# Reshaping a minibinder for dihydrofolate reductase, one residue at a time

The target is dihydrofolate reductase from an unclassified Deltaproteobacteria.

Target sequence: MNPILLEAVVAVDERLGIGRAGTIPWRLPADLKHFKTLTRGSQAGETHAVIMGRKTWLSLPPRFRPLEGRHNVVLTRSASWEANGTQTARTLHEGVEILSRKPDLGRVFVIGGHSVYAAAMEYGCETLHVTRVSGDHGCDVFFPEFESLYDLHFLGLPAFEGTTRYRFEIWMRKRSS

Starting binder sequence: MKLYLVSNQPKEEFLKDKKKLKKILKLAKKDLEKASEEAQKFPGVVGFPLPDDPKEIAKRFFGSDDFYVLSLDD

Here is the predicted structure of the unmutated complex.
């Protein structure tokens, strides 16, 4: 069996901020649509997976729990925590092992929060789908620095939501020398 | 450096602008930000795949095969 490759999906401001006071300080409907299109996909016969921490799960509006059309894995150290439509794992490696047994498994995305992103990068996450949001939005939670480990492979065109400029990027993990 | 444009515009509409889009690709070799500004004038163009296999990175972006890639060699 080939190793499972991970892809992170994240929106960051100019300081790599991802959240402020338990919420996202910008509203980008096009980014939400991009997230859904990317993580749900359209390929017949495959079901993509999303891996997230418990806080990220709880931050989803209840009507979006679980994220429809995707295998949902929630990382938590709590042995008793459970939620309908999810599988739980104590570590990222355990979550990946659970997913490796799914015969319909497509792509595997890591969608937050900070500790899960950090674990994914330590695991050797191959692909980062980064939405660059213009400005400093006063975030108190950050995405790990990544440009020393990844190369830019796709530069999206700039777009706007009101006065907020954003653009999509794809970064791929550098090969070891 | 090889540069590409990618679009999800219907093929027929995309091809109407092929010569202009190739000029944008030549500009991108010198000034990628200026080329991005010019590319925004064309509906359906979404970005610049940068690697040796632009179709694979575009597929990762769109999550499907429904796109067209333009290079200077086309």
């Amino acid at each position: 069996m080939n190793p499972i490759l991970l892809e992170a999906v994240v929106a960051v401001d100019e300081r790599l901020g991802i959240g402020r006071a338990g919420t996202i300080p910008w509203r980008l409907p096009a980014d939400l649509k991009h997230f859904k299109t990317l993580t749900r996909g359209s390929q017949a016969g495959e079901t993509h997976a999303v891996i997230m921490g418990r806080k990220t799960w709880l931050s989803l509006p209840p009507r979006f729990r679980p994220l429809e059309g995707r295998h949902n894995v929630v990382l938590t150290r709590s042995a008793s925590w459970e939620a309908n439509g999810t599988q739980t794992a104590r570590t990222l490696h355990e979550g990946v092992e659970i997913l490796s047994r799914k015969p319909d498994l497509g792509r595997v995305f890591v969608i937050g929060g900070h500790s899960v992103y950090a674990a994914a990068m330590e695991y050797g996450c191959e692909t980062l789908h980064v939405t660059r949001v213009s400005g400093d939005h006063g975030c108190d939670v950050f995405f790990p620095e990544f440009e020393s480990l990844y190369d830019l492979h796709f530069l999206g065109l700039p777009a706007f939501e009101g006065t907020t400029r954003y653009r999509f990027e794809i970064w791929m993990r550098k090969r070891s020398s | 450096m090889k540069l590409y444009l990618v679009s999800n515009q219907p093929k027929e509409e995309f091809l109407k602008d092929k010569k202009k889009l190739k000029k944008i690709l030549k500009l991108a070799k010198k000034d990628l930000e200026k080329a991005s500004e010019e590319a925004q004038k064309f509906p359906g163009v979404v970005g610049f795949p940068l690697p040796d296999d632009p179709k694979e990175i575009a597929k990762r972006f769109f999550g499907s095969d429904d796109f067209y890639v333009l290079s200077l060699d086309d």

Structures and outcomes alike are computed, not measured: the effect of each change is inferred from how favorably a structure prediction model rates the interface.

1. What happens when serine 64, in a loop of the binder, changes to glycine? Result: the change is predicted to be tolerated, with the mutant level with the starting design, which stays the running best. Ser64 has no lasting contact with the target, and neither does Gly64. Losing a small polar side chain probably matters little where it has no partner to lose.

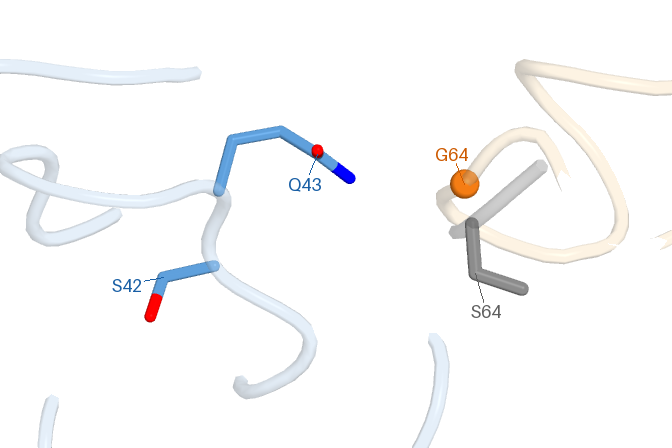
Serine 64 to glycine on the binder, with the old side chain in gray, the new residue in orange and the target's Ser42 and Gln43 in blue. The close-ups each come from a single predicted structure, whose polar contacts are dashed; only those that persist from model to model count as bonds in the text.

2. Can the binder's phenylalanine 48, in strand 2, become lysine? Result: this change is predicted to be severely damaging, and the starting design is kept. Phe48 lies against the target's Leu157, while its backbone pairs with the backbone of target Leu155. With Lys48, the model can no longer place the binder with any assurance, so there are no new contacts to interpret. A likely reason is that a charged side chain is a poor substitute for an aromatic ring beside a greasy leucine.

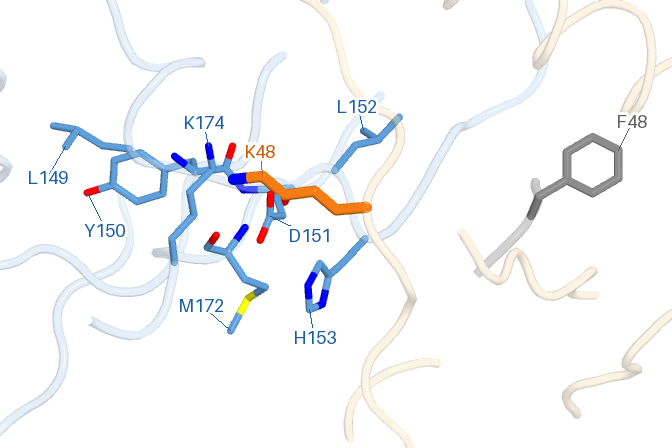
Phenylalanine 48 to lysine on the binder, with the mutant laid onto the earlier design's pose near target residues including Leu152, His153 and Met172.

3. What if phenylalanine 48 changes to valine instead, staying hydrophobic but becoming smaller? Result: the mutant underperforms the running best in silico, so Phe48 remains. Val48 makes only glancing contact with the target's Phe154 and Leu155, and the backbone pairing with Leu155 is no longer seen. Two neighbors suffer as well: binder Ser36 loses its hydrogen bond to target Arg167, and binder Val45 loses its contact with target Leu157. The smaller side chain probably leaves part of the surface once covered by the ring unfilled.

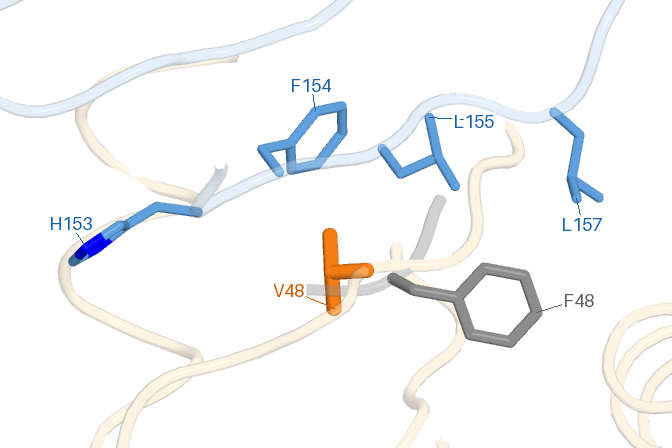
Phenylalanine 48 to valine on the binder, shown with the target's His153, Phe154, Leu155 and Leu157.

4. How does the binder respond when glycine 47, also in strand 2, changes to proline? Result: the change is predicted to diminish binding drastically, and it is not carried forward. Gly47 itself only brushes the target's Phe154, Leu155, Gly156 and Leu157, but it sits between two residues, Val46 and Phe48, whose backbones pair with the target. The Pro47 mutant has no trustworthy predicted placement. Proline is rigid and lacks the backbone N-H group that other residues have, so it may well disturb the strand here.

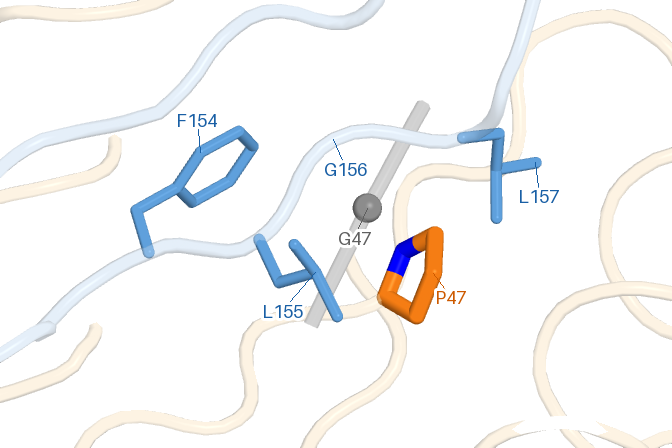
Glycine 47 to proline on the binder, with the mutant laid onto the earlier design's pose beside the target's Phe154, Leu155, Gly156 and Leu157.

5. Proline 49 is a strand 2 residue too; what does a change to alanine do? Result: the mutant outperforms the starting design in silico by a wide margin and becomes the running best. Pro49 rests against target Phe154, whereas Ala49 only grazes His153 and Phe154. Its neighbors take over: binder Val46 and Leu50 both now press against Phe154, although Leu50 gives up its contact with target Leu152. One inference is that the smaller, less rigid alanine lets the strand settle so that its neighbors reach the target better.

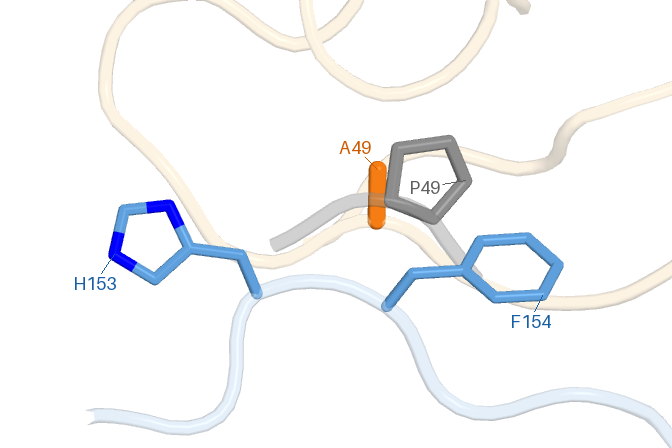
Proline 49 to alanine on the binder, shown with the target's His153 and Phe154.

6. Does phenylalanine 67, in a binder loop, accept a change to tyrosine, which adds one hydroxyl group? Result: the change is expected to hurt, and the running best keeps Phe67. Neither side chain has a lasting contact with the target, so the contacts do not explain the drop. An effect within the binder itself is possible, but nothing here demonstrates one.

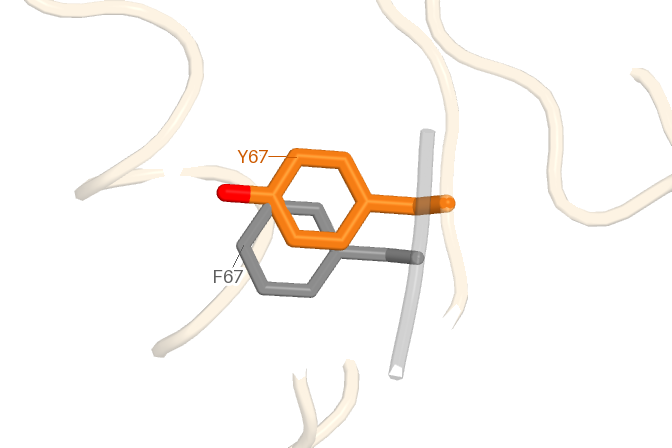
Phenylalanine 67 to tyrosine on the binder, with no target residue close enough to be drawn.

7. What becomes of the interface when arginine 60, in helix 3, changes to tyrosine? Result: the mutant is predicted to bind less well than the running best, and Arg60 stays. In the running best, Arg60 forms a salt bridge with target Glu7, hydrogen bonds to Thr127 and lies along Met172, while its backbone hydrogen bonds to Arg107. Tyr60 replaces all of this with faint touches on the target's Leu38, Arg107, His129 and Ile170. Tyrosine is neutral, so it cannot balance the charge of Glu7, which probably contributes to the loss.

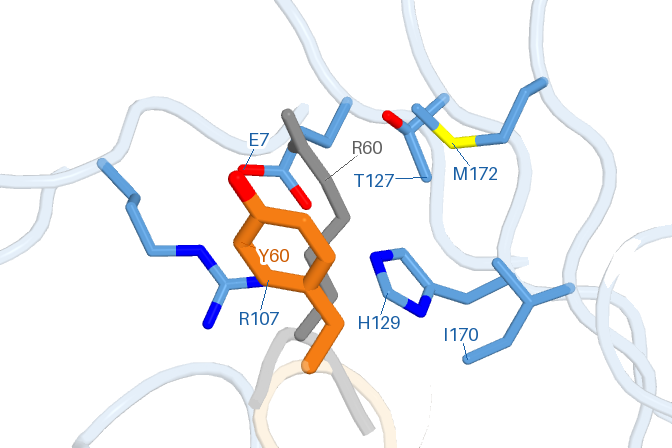
Arginine 60 to tyrosine on the binder, shown with target residues including Glu7, Arg107, Thr127 and Met172.

8. Valine 46 sits in strand 2; is there room for leucine, which is slightly larger? Result: the change is predicted to be damaging, and valine is retained. The backbone pairing with target Leu157 survives, but the side chain's contact with target Phe154 does not. Elsewhere, binder Leu50 trades Phe154 for Leu152, and binder Arg60 loses its contact with Met172. Both residues are hydrophobic, so the extra bulk of leucine is the likelier problem.

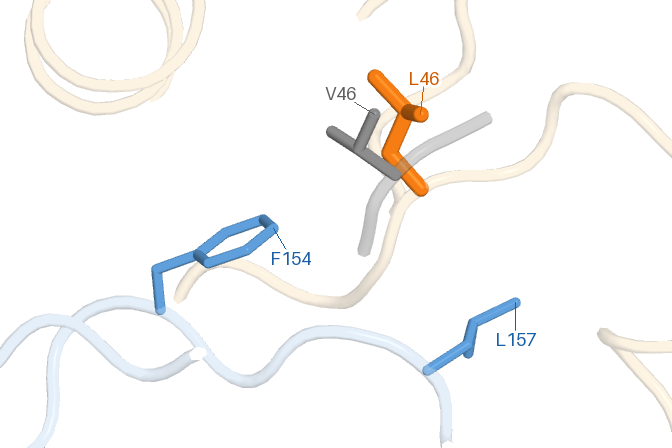
Valine 46 to leucine on the binder, shown with the target's Phe154 and Leu157.

9. Can tyrosine 68, in strand 3, give up its aromatic ring for the polar side chain of glutamine? Result: in silico the mutant neither outperforms nor underperforms the running best, which stays as it was. Tyr68 has no lasting contact with the target, and Gln68 gains none. With no target surface to satisfy, side-chain chemistry probably has little influence here.

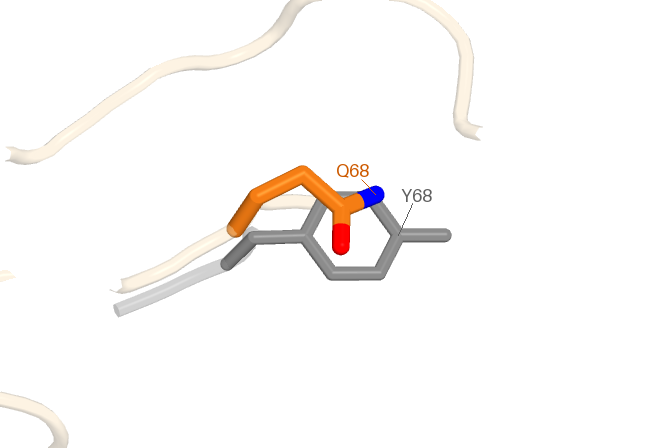
Tyrosine 68 to glutamine on the binder, with no target residue close enough to be drawn.

10. What does reversing a charge do at lysine 55, in helix 3, when it changes to glutamate? Result: almost nothing, as the change is predicted to be tolerated without being advantageous, and Lys55 stays. Neither residue makes a lasting contact with the target. The position seems too far from any target partner for the sign of its charge to matter much.

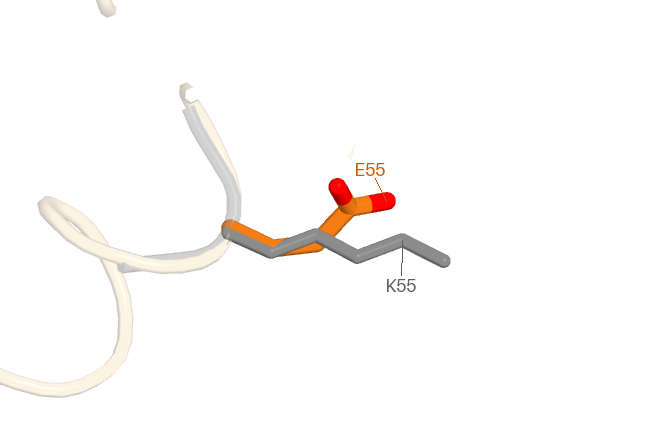
Lysine 55 to glutamate on the binder, with no target residue close enough to be drawn.

11. If arginine 60 changes to threonine, a small polar residue, is enough of its role preserved? Result: the mutant underperforms in silico, and the running best again keeps arginine. Thr60 retains the backbone hydrogen bond to target Arg107 and gains a contact with Ile170. It loses the salt bridge with Glu7, the hydrogen bond to Thr127 and the contact with Met172. Like tyrosine, threonine carries no charge to offer Glu7, and it is also much shorter than arginine.

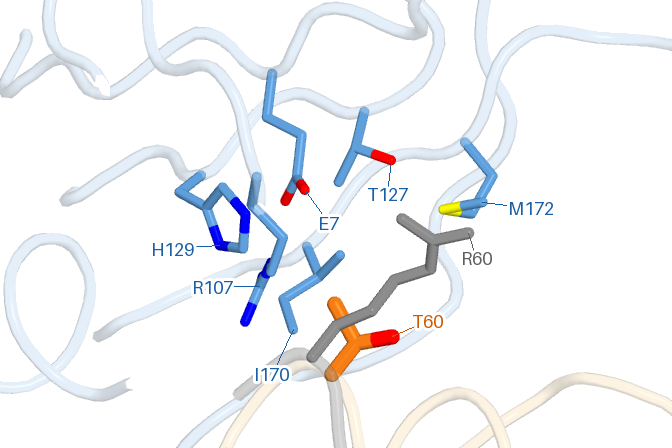
Arginine 60 to threonine on the binder, shown with target residues including Glu7, Arg107, Thr127 and Ile170.

12. Would leucine, larger than valine but without a ring, serve in place of phenylalanine 48? Result: the change is predicted to weaken binding greatly, so Phe48 is kept once more. Leu48 preserves the backbone pairing with target Leu155 but loses the side-chain contact with target Leu157. Taken with the lysine and valine mutants, this suggests that hydrophobicity alone is not enough and that the broad aromatic ring matters. The single lost contact does not fully account for so large a drop.

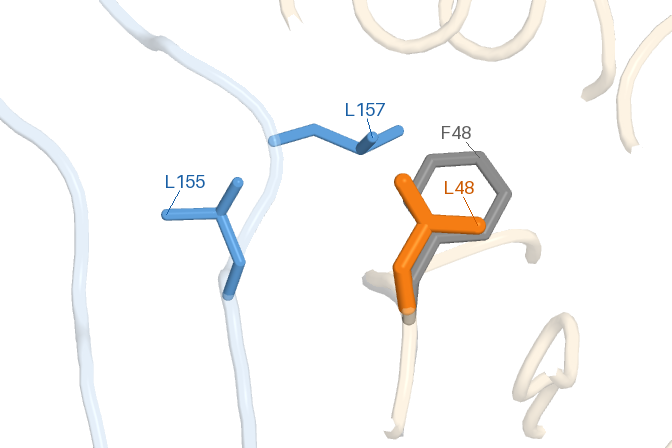
Phenylalanine 48 to leucine on the binder, shown with the target's Leu155 and Leu157.

13. Glycine 63 lies in the loop after helix 3; can it become proline? Result: the change is expected to hurt, and it is set aside. Gly63 skims target Arg107, and Pro63 adds only a light touch on Thr37. Farther away, binder Leu50 swaps its contact with Phe154 for one with Leu152. Those shifts are too modest to explain the result clearly, though proline's rigidity may suit this loop poorly.

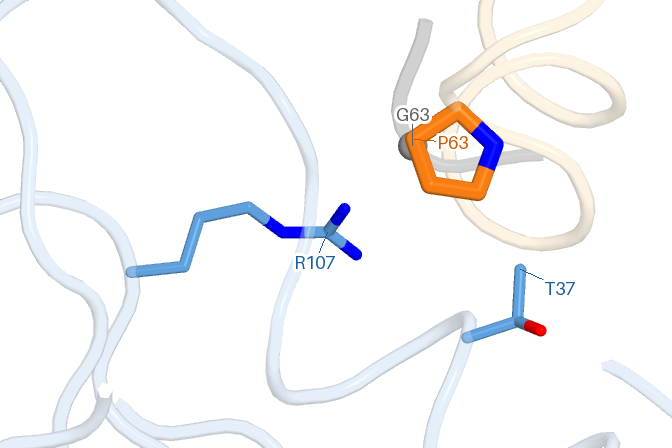
Glycine 63 to proline on the binder, shown with the target's Thr37 and Arg107.

14. What follows when proline 51, in the loop after strand 2, changes to glycine? Result: the change is predicted to be advantageous, and this mutant, which also carries Ala49, becomes the running best. Pro51 rests against target His153, while Gly51 has no lasting contact. Binder Leu50 again exchanges Phe154 for Leu152, the same swap seen with Pro63, so that swap alone does not tell a good change from a bad one. The contacts do not explain the gain; a more flexible loop is a reasonable guess.

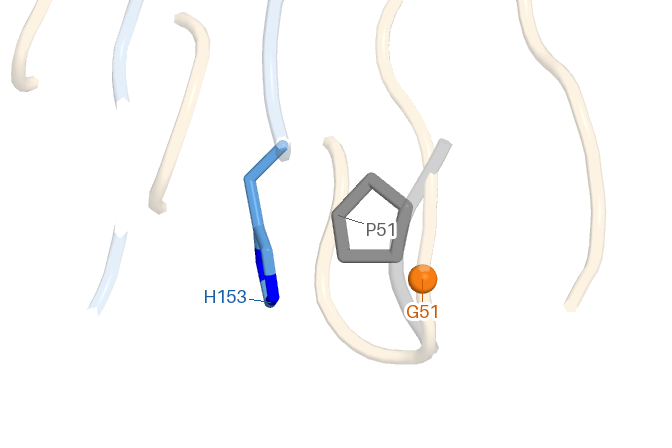
Proline 51 to glycine on the binder, shown with the target's His153.

15. Does methionine 1, at the start of the binder, benefit from a change to phenylalanine? Result: no clear effect is predicted, and the running best keeps Met1. Met1 only skims target Leu152, and Phe1 has no lasting contact at all. Binder Leu50 does pick up Phe154, yet this brings no predicted advantage. A bulkier hydrophobic side chain probably adds little where it finds no surface to cover.

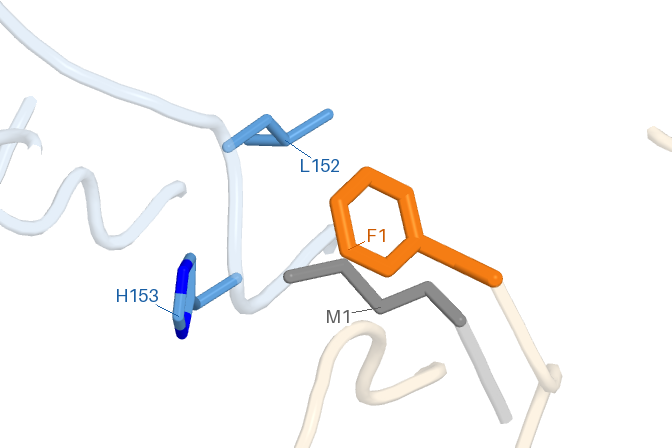
Methionine 1 to phenylalanine on the binder, shown with the target's Leu152 and His153.

The overall best design carries two changes, proline 49 to alanine and proline 51 to glycine, and is predicted to outperform the starting design by a wide margin.

Final binder sequence: MKLYLVSNQPKEEFLKDKKKLKKILKLAKKDLEKASEEAQKFPGVVGFALGDDPKEIAKRFFGSDDFYVLSLDD

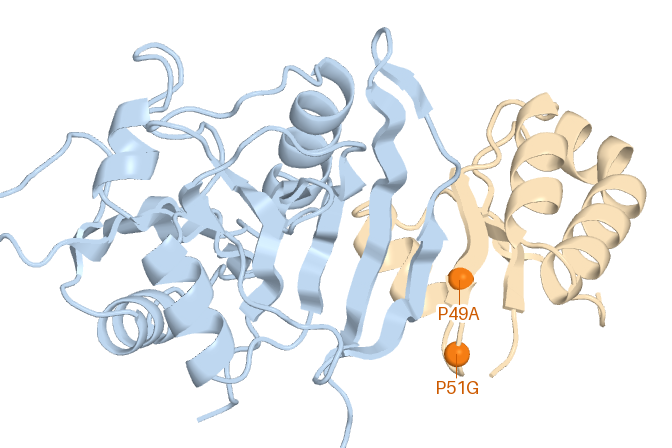
The whole final complex, with the target in pale blue, the binder in pale orange and the side chains that differ from the start as orange spheres.

What does this target want from a binder? The predictions favor a strand that pairs with the target's backbone at His153, Leu155 and Leu157 while setting hydrophobic side chains against the same stretch. Position 48 needs phenylalanine: lysine, valine and leucine are all predicted to hurt. Position 46 favors valine over the larger leucine, and position 50 supplies a leucine that moves between Leu152 and Phe154.

In helix 3, position 60 favors arginine over tyrosine and threonine. Its long, charged side chain reaches Thr127 and Met172 in the final model, although the salt bridge with Glu7 seen earlier is absent there. Nearby, Ile57 and Phe61 cover more of the hydrophobic surface. In helix 2, Glu33 pairs with the positive charges of Arg165 and Arg167, Ser36 hydrogen bonds to Arg167, and Gln40 hydrogen bonds to the backbone of Pro158. None of these helix residues except Arg60 was varied, so their importance is read from contacts alone.

Proline calls for care. Removing it at positions 49 and 51 is predicted to help, while adding it at 47 or 63 is predicted to hurt, so the predictions favor keeping glycine at those last two. Positions 1, 55, 64 and 68 tolerate the single change tried at each. Phe67 is a caution: it lies away from the target, yet even a change to tyrosine is expected to hurt, so a lack of contact does not guarantee freedom to change.